Scientist: This site on the molybdopterin synthase sulfur carrier subunit from Chloroflexota mixes acidic side chains with polar loops and greasy strand residues. How does an antibody Fv cover such a surface without stranding charges away from water? Here are the sequences.

Target: MAIVFVPYALRKYCEDKNIVEISGKTLGELIDNLESRYPGTKAHLLEEGSIKPGVAAVVNHTTTRKGLLEKIDDDSEIHFINAVSGGSI

Starting Fv: VH: EVQLQQSGPELEKPGASVKISCMASGYTSISKNSNWVKQSNGKSLEWIGNIWLSNGGTRYNQKFKDKATLTVDKSSSTAYMQLKSLTSEDSAVYYCARYERGGGSLFGFDYWGQGTSVTVSS VL: DIVMTQSPATLSVTPGDRVSLSCRASQSLSNGVHWYQQKSHESPRLLIKYNSQTGIPSRFSGSGSGSDFTLSINSVEPEDVGVYYCQNVGELLITFGSGTKLEIK

Here is the predicted structure of the unmutated complex.
Amino acid sequence: MAIVFVPYALRKYCEDKNIVEISGKTLGELIDNLESRYPGTKAHLLEEGSIKPGVAAVVNHTTTRKGLLEKIDDDSEIHFINAVSGGSI
Amino acid sequence: EVQLQQSGPELEKPGASVKISCMASGYTSISKNSNWVKQSNGKSLEWIGNIWLSNGGTRYNQKFKDKATLTVDKSSSTAYMQLKSLTSEDSAVYYCARYERGGGSLFGFDYWGQGTSVTVSS
Amino acid sequence: DIVMTQSPATLSVTPGDRVSLSCRASQSLSNGVHWYQQKSHESPRLLIKYNSQTGIPSRFSGSGSGSDFTLSINSVEPEDVGVYYCQNVGELLITFGSGTKLEIK
């Protein structure tokens, strides 16, 4: 399972946890699995089938260039961070 | 068995730089995320940051952002930490540490190097 | 930053004693703490993961939640001499406690 750092705005959907472990072979699958486990999370991360403009997805300390197709390993660190002030999660 | 082998002790003057290496050996399922820890005065432990061996991506404790630089040689799976502008406060034992791959680790460091002593003369 | 405070700083015990080491976080931790043991002239060793109540050896156990955590040793052995550290779990910044030194009287 990958290690997902839950942004502050999403913690209420994740039982107030700062970190959760979620499976997935890609970022897209991981976000779908996150939604299945913690309903309401996906709507804050995706818009029209892609990562929201105000959100940056960081996989192993590198901002995704492949978006939802970015590969995820069993030891990966996943961060969702505010890409723009005022549009933050 | 997994072993993390670090470079040997360093004795340096104020203002110098030092570069510490850490290399994993043995067959392993350990994380590709090399973490670094400072131990001051034989007791205080401080996380410095980590680096991903696969892509060189780094994350730092802000306290060390201007002191430490983490790099990787992907071909040898060797992680490096450079400490710059050394002062006596940088005198410590420095460890590399890694966790087991898969679920349930959450930065529980299963594997530690033997430590590298850095002594900065005042 | 979350400050991890350990008490007592030093604990002097007799072999066979049951002992408890305290770790307090400055804020509630949703995932708990890891515990490490460091013997003299050795690297730290992961003793208890936050998701496990029992260490190796099994005389070590972890308990607690929120901001207050305890490492218990149900019968201290002479080889348990060393320093014990807690580490926050579930935070962006990894922080360690100040350590508790366990020594034999």

Colleague: Every structure and outcome here is computed, with no experiment behind it. H: and L: mark the binder's heavy and light chains, and unprefixed residues are the target's. Numbering runs sequentially along each chain, not by an antibody scheme.

Scientist: Does L:Gly90→Leu, in CDR-L3, bind better or worse than the starting design?

Colleague: Far worse, by prediction, so the start remains the current lead. The glycine's backbone hydrogen-bonds to Asn18, while the leucine variant cannot be placed reliably on the target. Perhaps the loop needs glycine's flexibility or has no room for a side chain.

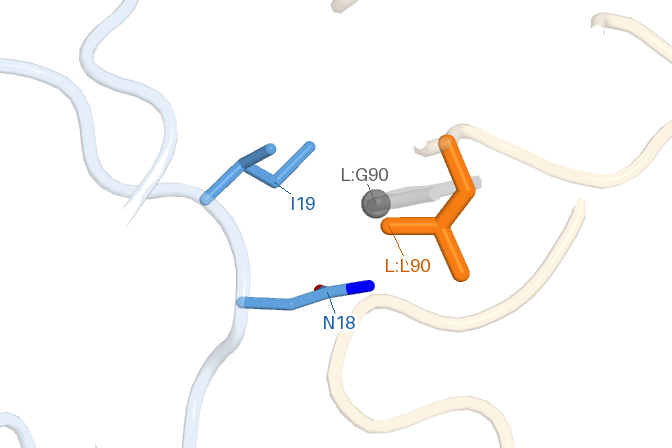
L:Gly90→Leu near Asn18 and Ile19, with the old side chain gray, the new one orange and target residues blue. These views use one predicted model apiece and draw its polar contacts as dashes; some don't hold up in repeat predictions, and the text doesn't count them.

Scientist: Does H:Asn33→Tyr, in CDR-H1, help or hurt?

Colleague: It is predicted to help greatly, and becomes the current lead. Asparagine hydrogen-bonds to Glu77. Tyrosine bonds to Asn60 instead and lies against Asn60, His61, Ser76 and Glu77, while H:Trp52 leaves His61 and Ser76 and picks up Asp73. A broad ring with a polar tip seems to suit this polar surface, covering it while still offering a hydrogen bond.

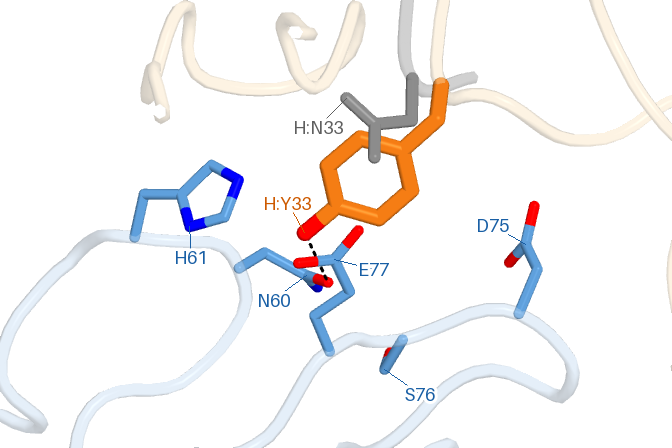
H:Asn33→Tyr with Asn60, His61, Ser76 and Glu77.

Scientist: What's the likely effect of H:Lys32→Thr, next door?

Colleague: Likely a large loss in binding, so lysine stays. Its backbone hydrogen-bonds to Asp75, which threonine only grazes. The pose shifts and H:Tyr33 loses Ser76. Threonine's branching may disturb the backbone, and the swap also removes a positive charge beside an acidic loop.

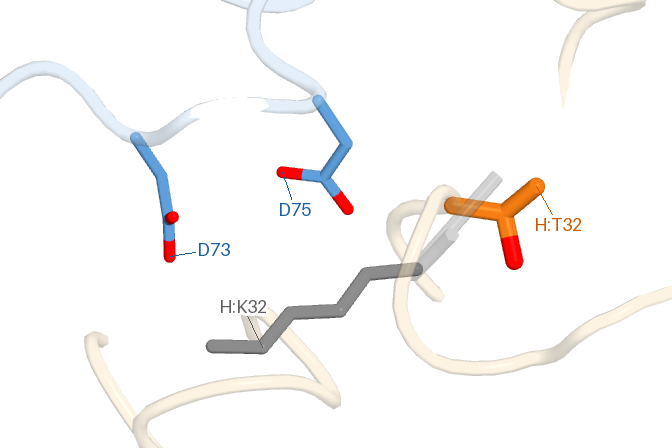
H:Lys32→Thr with Asp73 and Asp75.

Scientist: Is binding preserved, improved or reduced after H:Tyr33→Lys?

Colleague: Sharply reduced in the prediction, and we keep tyrosine. Its bond to Asn60 and its broad packing give way to a complex with no dependable arrangement. Lysine might look attractive near Glu77, but a flexible, charged chain probably cannot replace the ring's surface.

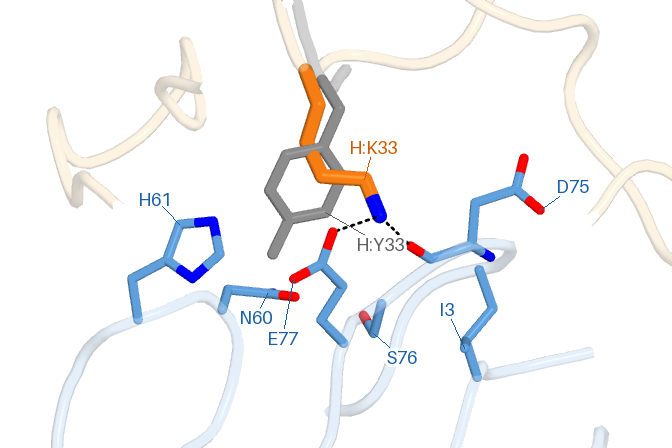
H:Tyr33→Lys with Asn60, His61 and Glu77.

Scientist: With H:Tyr33→Pro and, in CDR-H3, H:Leu106→Glu, does it bind more tightly or more loosely?

Colleague: Much more loosely, it is predicted, so neither is kept. The tyrosine's contacts are at stake again, along with leucine's packing against Ile3 and Glu21, and no trustworthy pose emerges. Proline constrains the backbone and glutamate could repel Glu21, but either swap might be responsible.

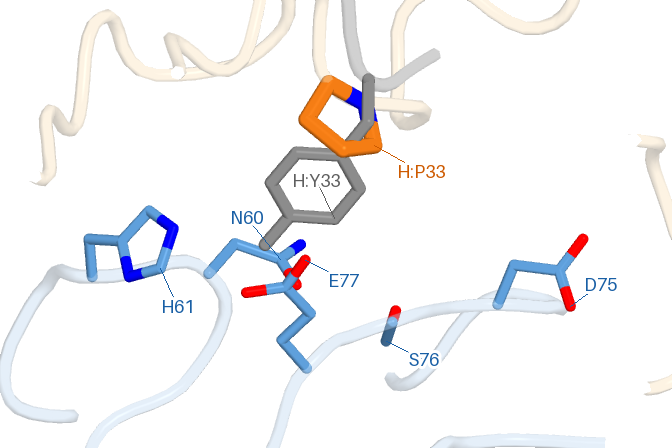
H:Tyr33→Pro with Asn60, His61 and Glu77.

Scientist: Do H:Trp52→Tyr in CDR-H2 and H:Phe107→Arg in CDR-H3 make a better or a worse binder?

Colleague: A better predicted binder, and both enter the current lead. Tryptophan rests against Asn60, Asp73 and Asp75; tyrosine packs against Asn60 and Asp75 and hydrogen-bonds to both aspartates. Phenylalanine covers Ile3, Phe5 and Glu77; arginine keeps Ile3, leans on Asp75 and bonds to the backbones of Met1, Asp74 and Asp75. H:Arg101 gains a salt bridge to Asp74, though a few contacts go, including H:Asn50's bond to Glu77. Extra donors plausibly suit this oxygen-rich patch, but the credit cannot be divided.

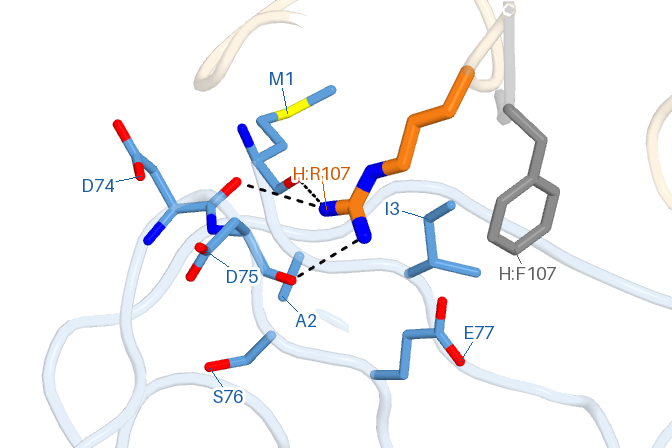
H:Phe107→Arg with Met1, Ile3, Asp74 and Asp75.

Scientist: Suppose I'm deciding whether to order H:Arg59→Leu, in CDR-H2. Better or worse?

Colleague: Better; predicted binding improves, making this the current lead. The arginine has lost the salt bridge to Glu77 it made in the starting design and simply rests against His61, as leucine also does. After the swap, H:Arg107 packs against Glu77 and forms a salt bridge with it, and the H:Gly104 backbone bonds to Glu21. Removing a competing positive charge may let H:Arg107 settle there.

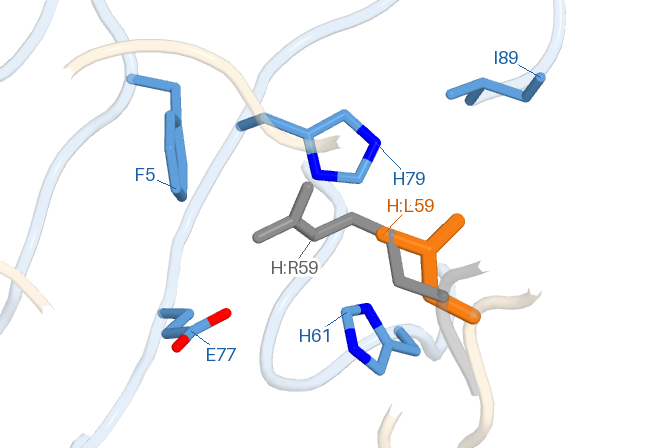
H:Arg59→Leu with His61 and Glu77.

Scientist: Do L:Ser52→Leu in CDR-L2 and L:Leu92→Glu in CDR-L3 help or hurt?

Colleague: Neither, in the prediction, so they are left out. L:52 has no consistent target contact with either residue. At L:92, packing against Phe5, His79 and Ile89 is traded for a hydrogen bond to His79, which may roughly compensate.

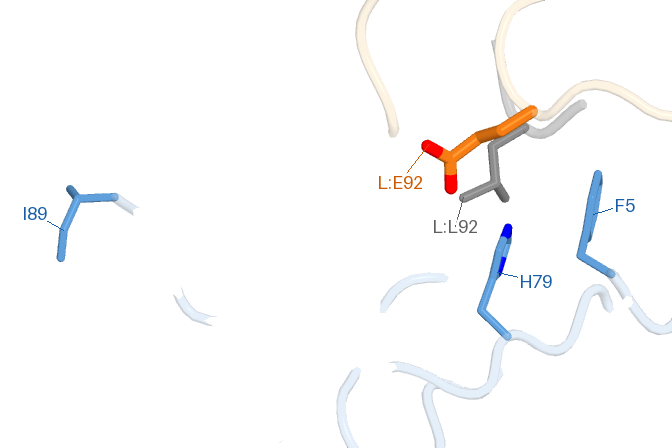
L:Leu92→Glu with Phe5, His79 and Ile89.

Scientist: What should I expect from H:Gly103→Arg, in CDR-H3?

Colleague: Likely no real change, and glycine stays. It just brushes Glu21, while arginine lies against Met1. Despite the acids nearby, the new charge finds no salt bridge, which may be why it adds so little.

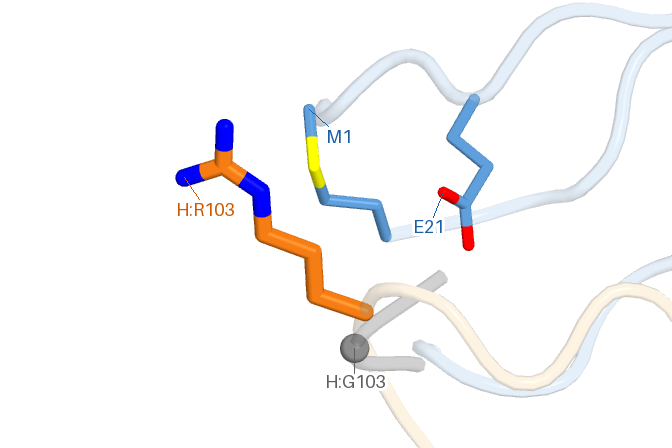
H:Gly103→Arg with Met1 and Glu21.

Scientist: How does binding fare with H:Ser105→Tyr, in the same loop?

Colleague: It is predicted to be preserved, and the current lead stands. Serine skims Glu21, and tyrosine makes no lasting target contact. The H:Gly103 backbone gains a bond to Glu21 and H:Leu106 gains Ile3, without evident benefit. The ring itself apparently has nothing to cover.

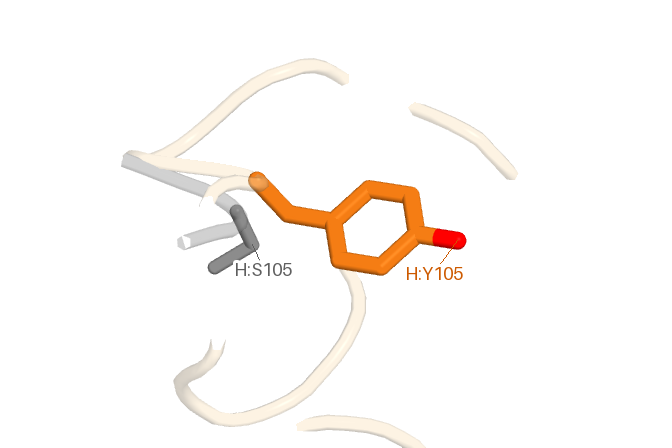
H:Ser105→Tyr, with no target residue near enough to draw.

Scientist: Is binding tighter or looser with H:Gly102→Ser, also in CDR-H3?

Colleague: Neither; it is expected to bind about as well, so we keep glycine. That residue sits at the fringe of Met1, Glu21 and Asp74, and serine only grazes Glu21. There seems to be little here to lose, and the hydroxyl finds no target partner.

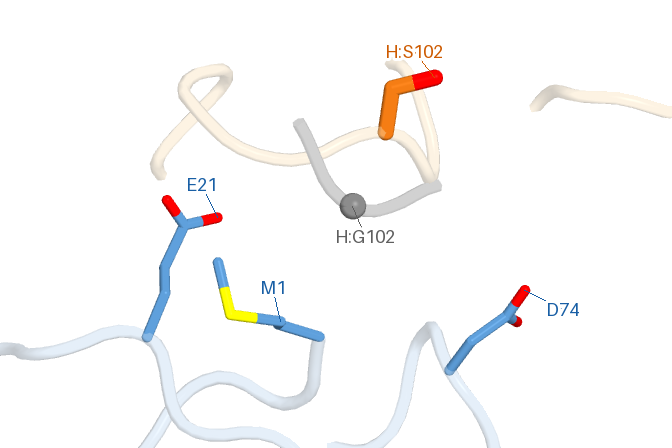
H:Gly102→Ser with Met1, Glu21 and Asp74.

Scientist: Do H:Tyr33→Asp and H:Tyr52→Lys together give a better or a worse binder?

Colleague: A far worse one, as modelled, and both tyrosines stay. Aspartate gives up the ring's packing and its bond to Asn60, and puts negative charge beside Glu77. Lysine forms a salt bridge with Glu77, packs against Asn60 and His61 and bonds to the Asp75 backbone, but drops Asp73. The salt bridges from H:Lys32 to Asp75 and H:Arg101 to Asp74 also vanish. Repulsion and lost ring surface are plausible causes, though neither swap is isolated.

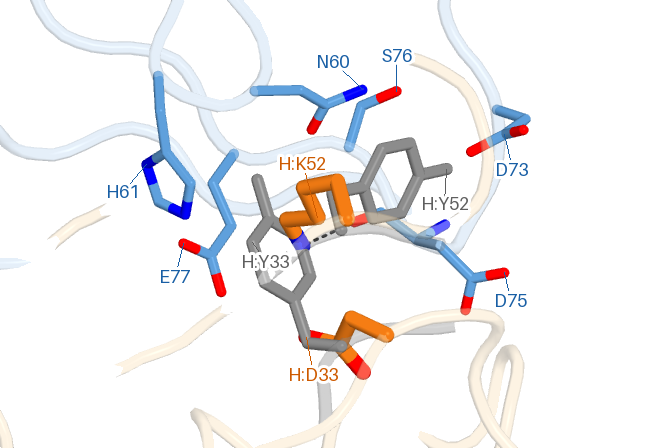
H:Tyr52→Lys and H:Tyr33→Asp with Asn60, His61, Asp75 and Glu77.

Scientist: If I order H:Tyr52→Phe with H:Leu59→Val, would it bind better or worse?

Colleague: Worse; predicted binding drops, and neither carries forward. Phenylalanine keeps the packing against Asn60 and Asp75 but has no hydroxyl to bond to Asp73 and Asp75. Valine still meets His61. Elsewhere, H:Gly102 gains a backbone bond to Asp74, but H:Arg101 loses its bridge to Asp74, H:Leu106 leaves Ile19 and H:Arg107 packs less against Glu77. I suspect the missing hydroxyl, though the shorter valine may contribute.

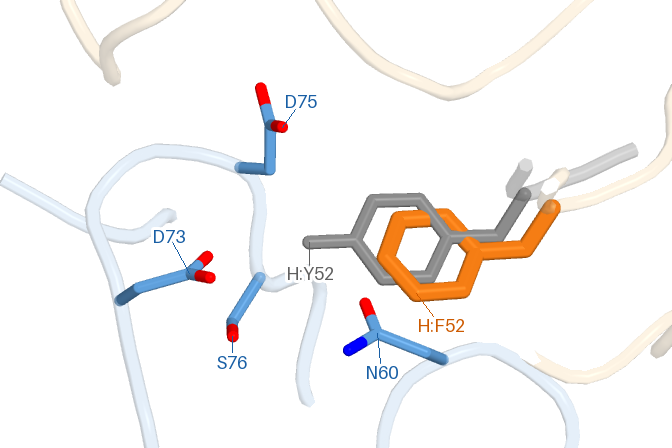
H:Tyr52→Phe with Asn60, Asp73 and Asp75.

Scientist: Does H:Tyr52→Arg with H:Gly103→Asn help or hurt?

Colleague: The pair is predicted to hurt, so the current lead holds. Arginine replaces tyrosine's hydrogen bonds with salt bridges to Asp73 and Asp75, and bonds to Asn60 and the Asp75 backbone. However, H:Lys32 loses its packing and salt bridge with Asp75. Asparagine, like glycine, hardly meets the target. The arginine may merely displace an existing partner, although the swaps cannot be separated.

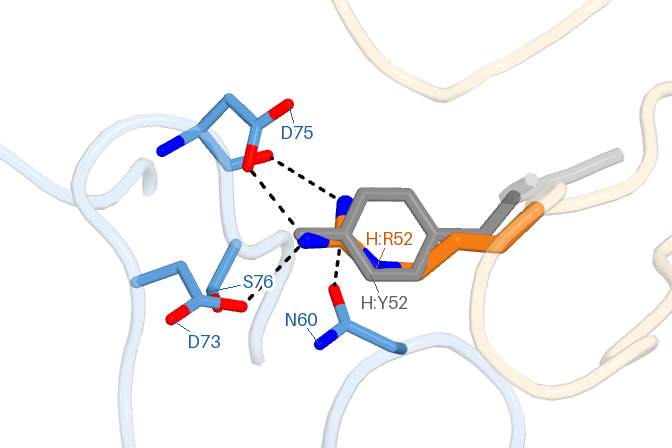
H:Tyr52→Arg with Asn60, Asp73 and Asp75.

Scientist: What's the likely effect of H:Ser54→Asn, in CDR-H2, with H:Gly103→Arg?

Colleague: Likely little change, and neither is adopted. Asparagine bonds to Asp73, where serine has no regular contact. Arginine stays as peripheral as glycine, brushing Met1 and Glu21, and H:Arg107 loses its packing against Glu77. A new bond at the edge may barely repay the water it displaces.

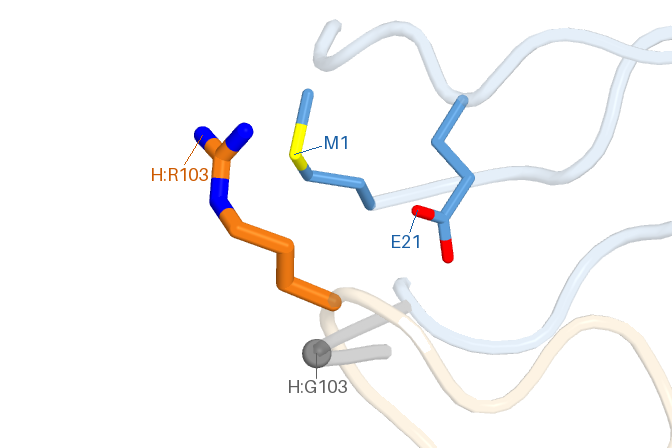
H:Gly103→Arg with Met1 and Glu21.

Scientist: Is binding preserved, improved or reduced after L:Glu91→Leu, in CDR-L3?

Colleague: Preserved, according to the prediction, so glutamate stays. Its hydrogen bond to Asn18 goes, and leucine only skims Phe5 and Asn18. H:Arg107 slips off Ile3, while the L:Ser30 backbone gains a bond to Asn18, perhaps making up the loss.

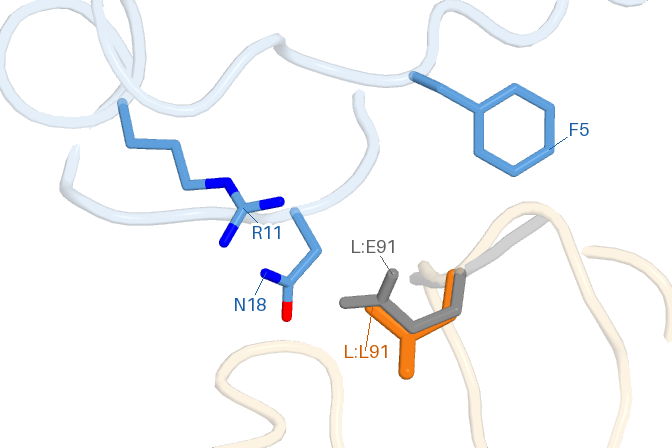
L:Glu91→Leu with Phe5, Arg11 and Asn18.

Scientist: Which design comes out best overall?

Colleague: The one carrying H:Asn33→Tyr, H:Trp52→Tyr, H:Arg59→Leu and H:Phe107→Arg. It is predicted to bind far better than the start, with a confidently modelled interface.

Final Fv: VH: EVQLQQSGPELEKPGASVKISCMASGYTSISKYSNWVKQSNGKSLEWIGNIYLSNGGTLYNQKFKDKATLTVDKSSSTAYMQLKSLTSEDSAVYYCARYERGGGSLRGFDYWGQGTSVTVSS VL: DIVMTQSPATLSVTPGDRVSLSCRASQSLSNGVHWYQQKSHESPRLLIKYNSQTGIPSRFSGSGSGSDFTLSINSVEPEDVGVYYCQNVGELLITFGSGTKLEIK

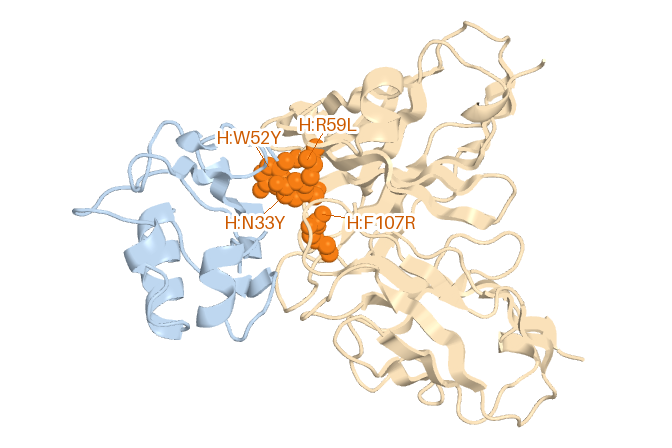
The final complex, with the target pale blue, the binder pale orange and side chains that differ from the start as orange spheres.

Scientist: So what does this target want from a binder?

Colleague: The predictions favor rings with polar tips at the center: tyrosine at H:33 across Asn60, His61 and Glu77, and tyrosine at H:52 bonding to Asp73 and Asp75, though H:52 only ever changes alongside another position. They favor positive charges that each find an acid, with H:Lys32 at Asp75, H:Arg101 at Asp74 and Asp75, and H:Arg107 at Glu77, its side chain also covering Ile3 and Phe5. Against His61, leucine at H:59 does better than arginine.

Around that core, H:Leu106 packs against Ile19 and Glu21, and the light chain reaches Asn18 and the Phe5 patch. H:102, H:103, H:105, L:91 and L:92 tolerate the swaps tried, with no clear predicted gain.

The predictions argue against replacing H:Tyr33 with a charged residue, losing H:Lys32, or putting bulk at L:Gly90. Less directly, they caution against placing acids beside Glu21 or Glu77, and against adding positive charge where the target's acids already have partners.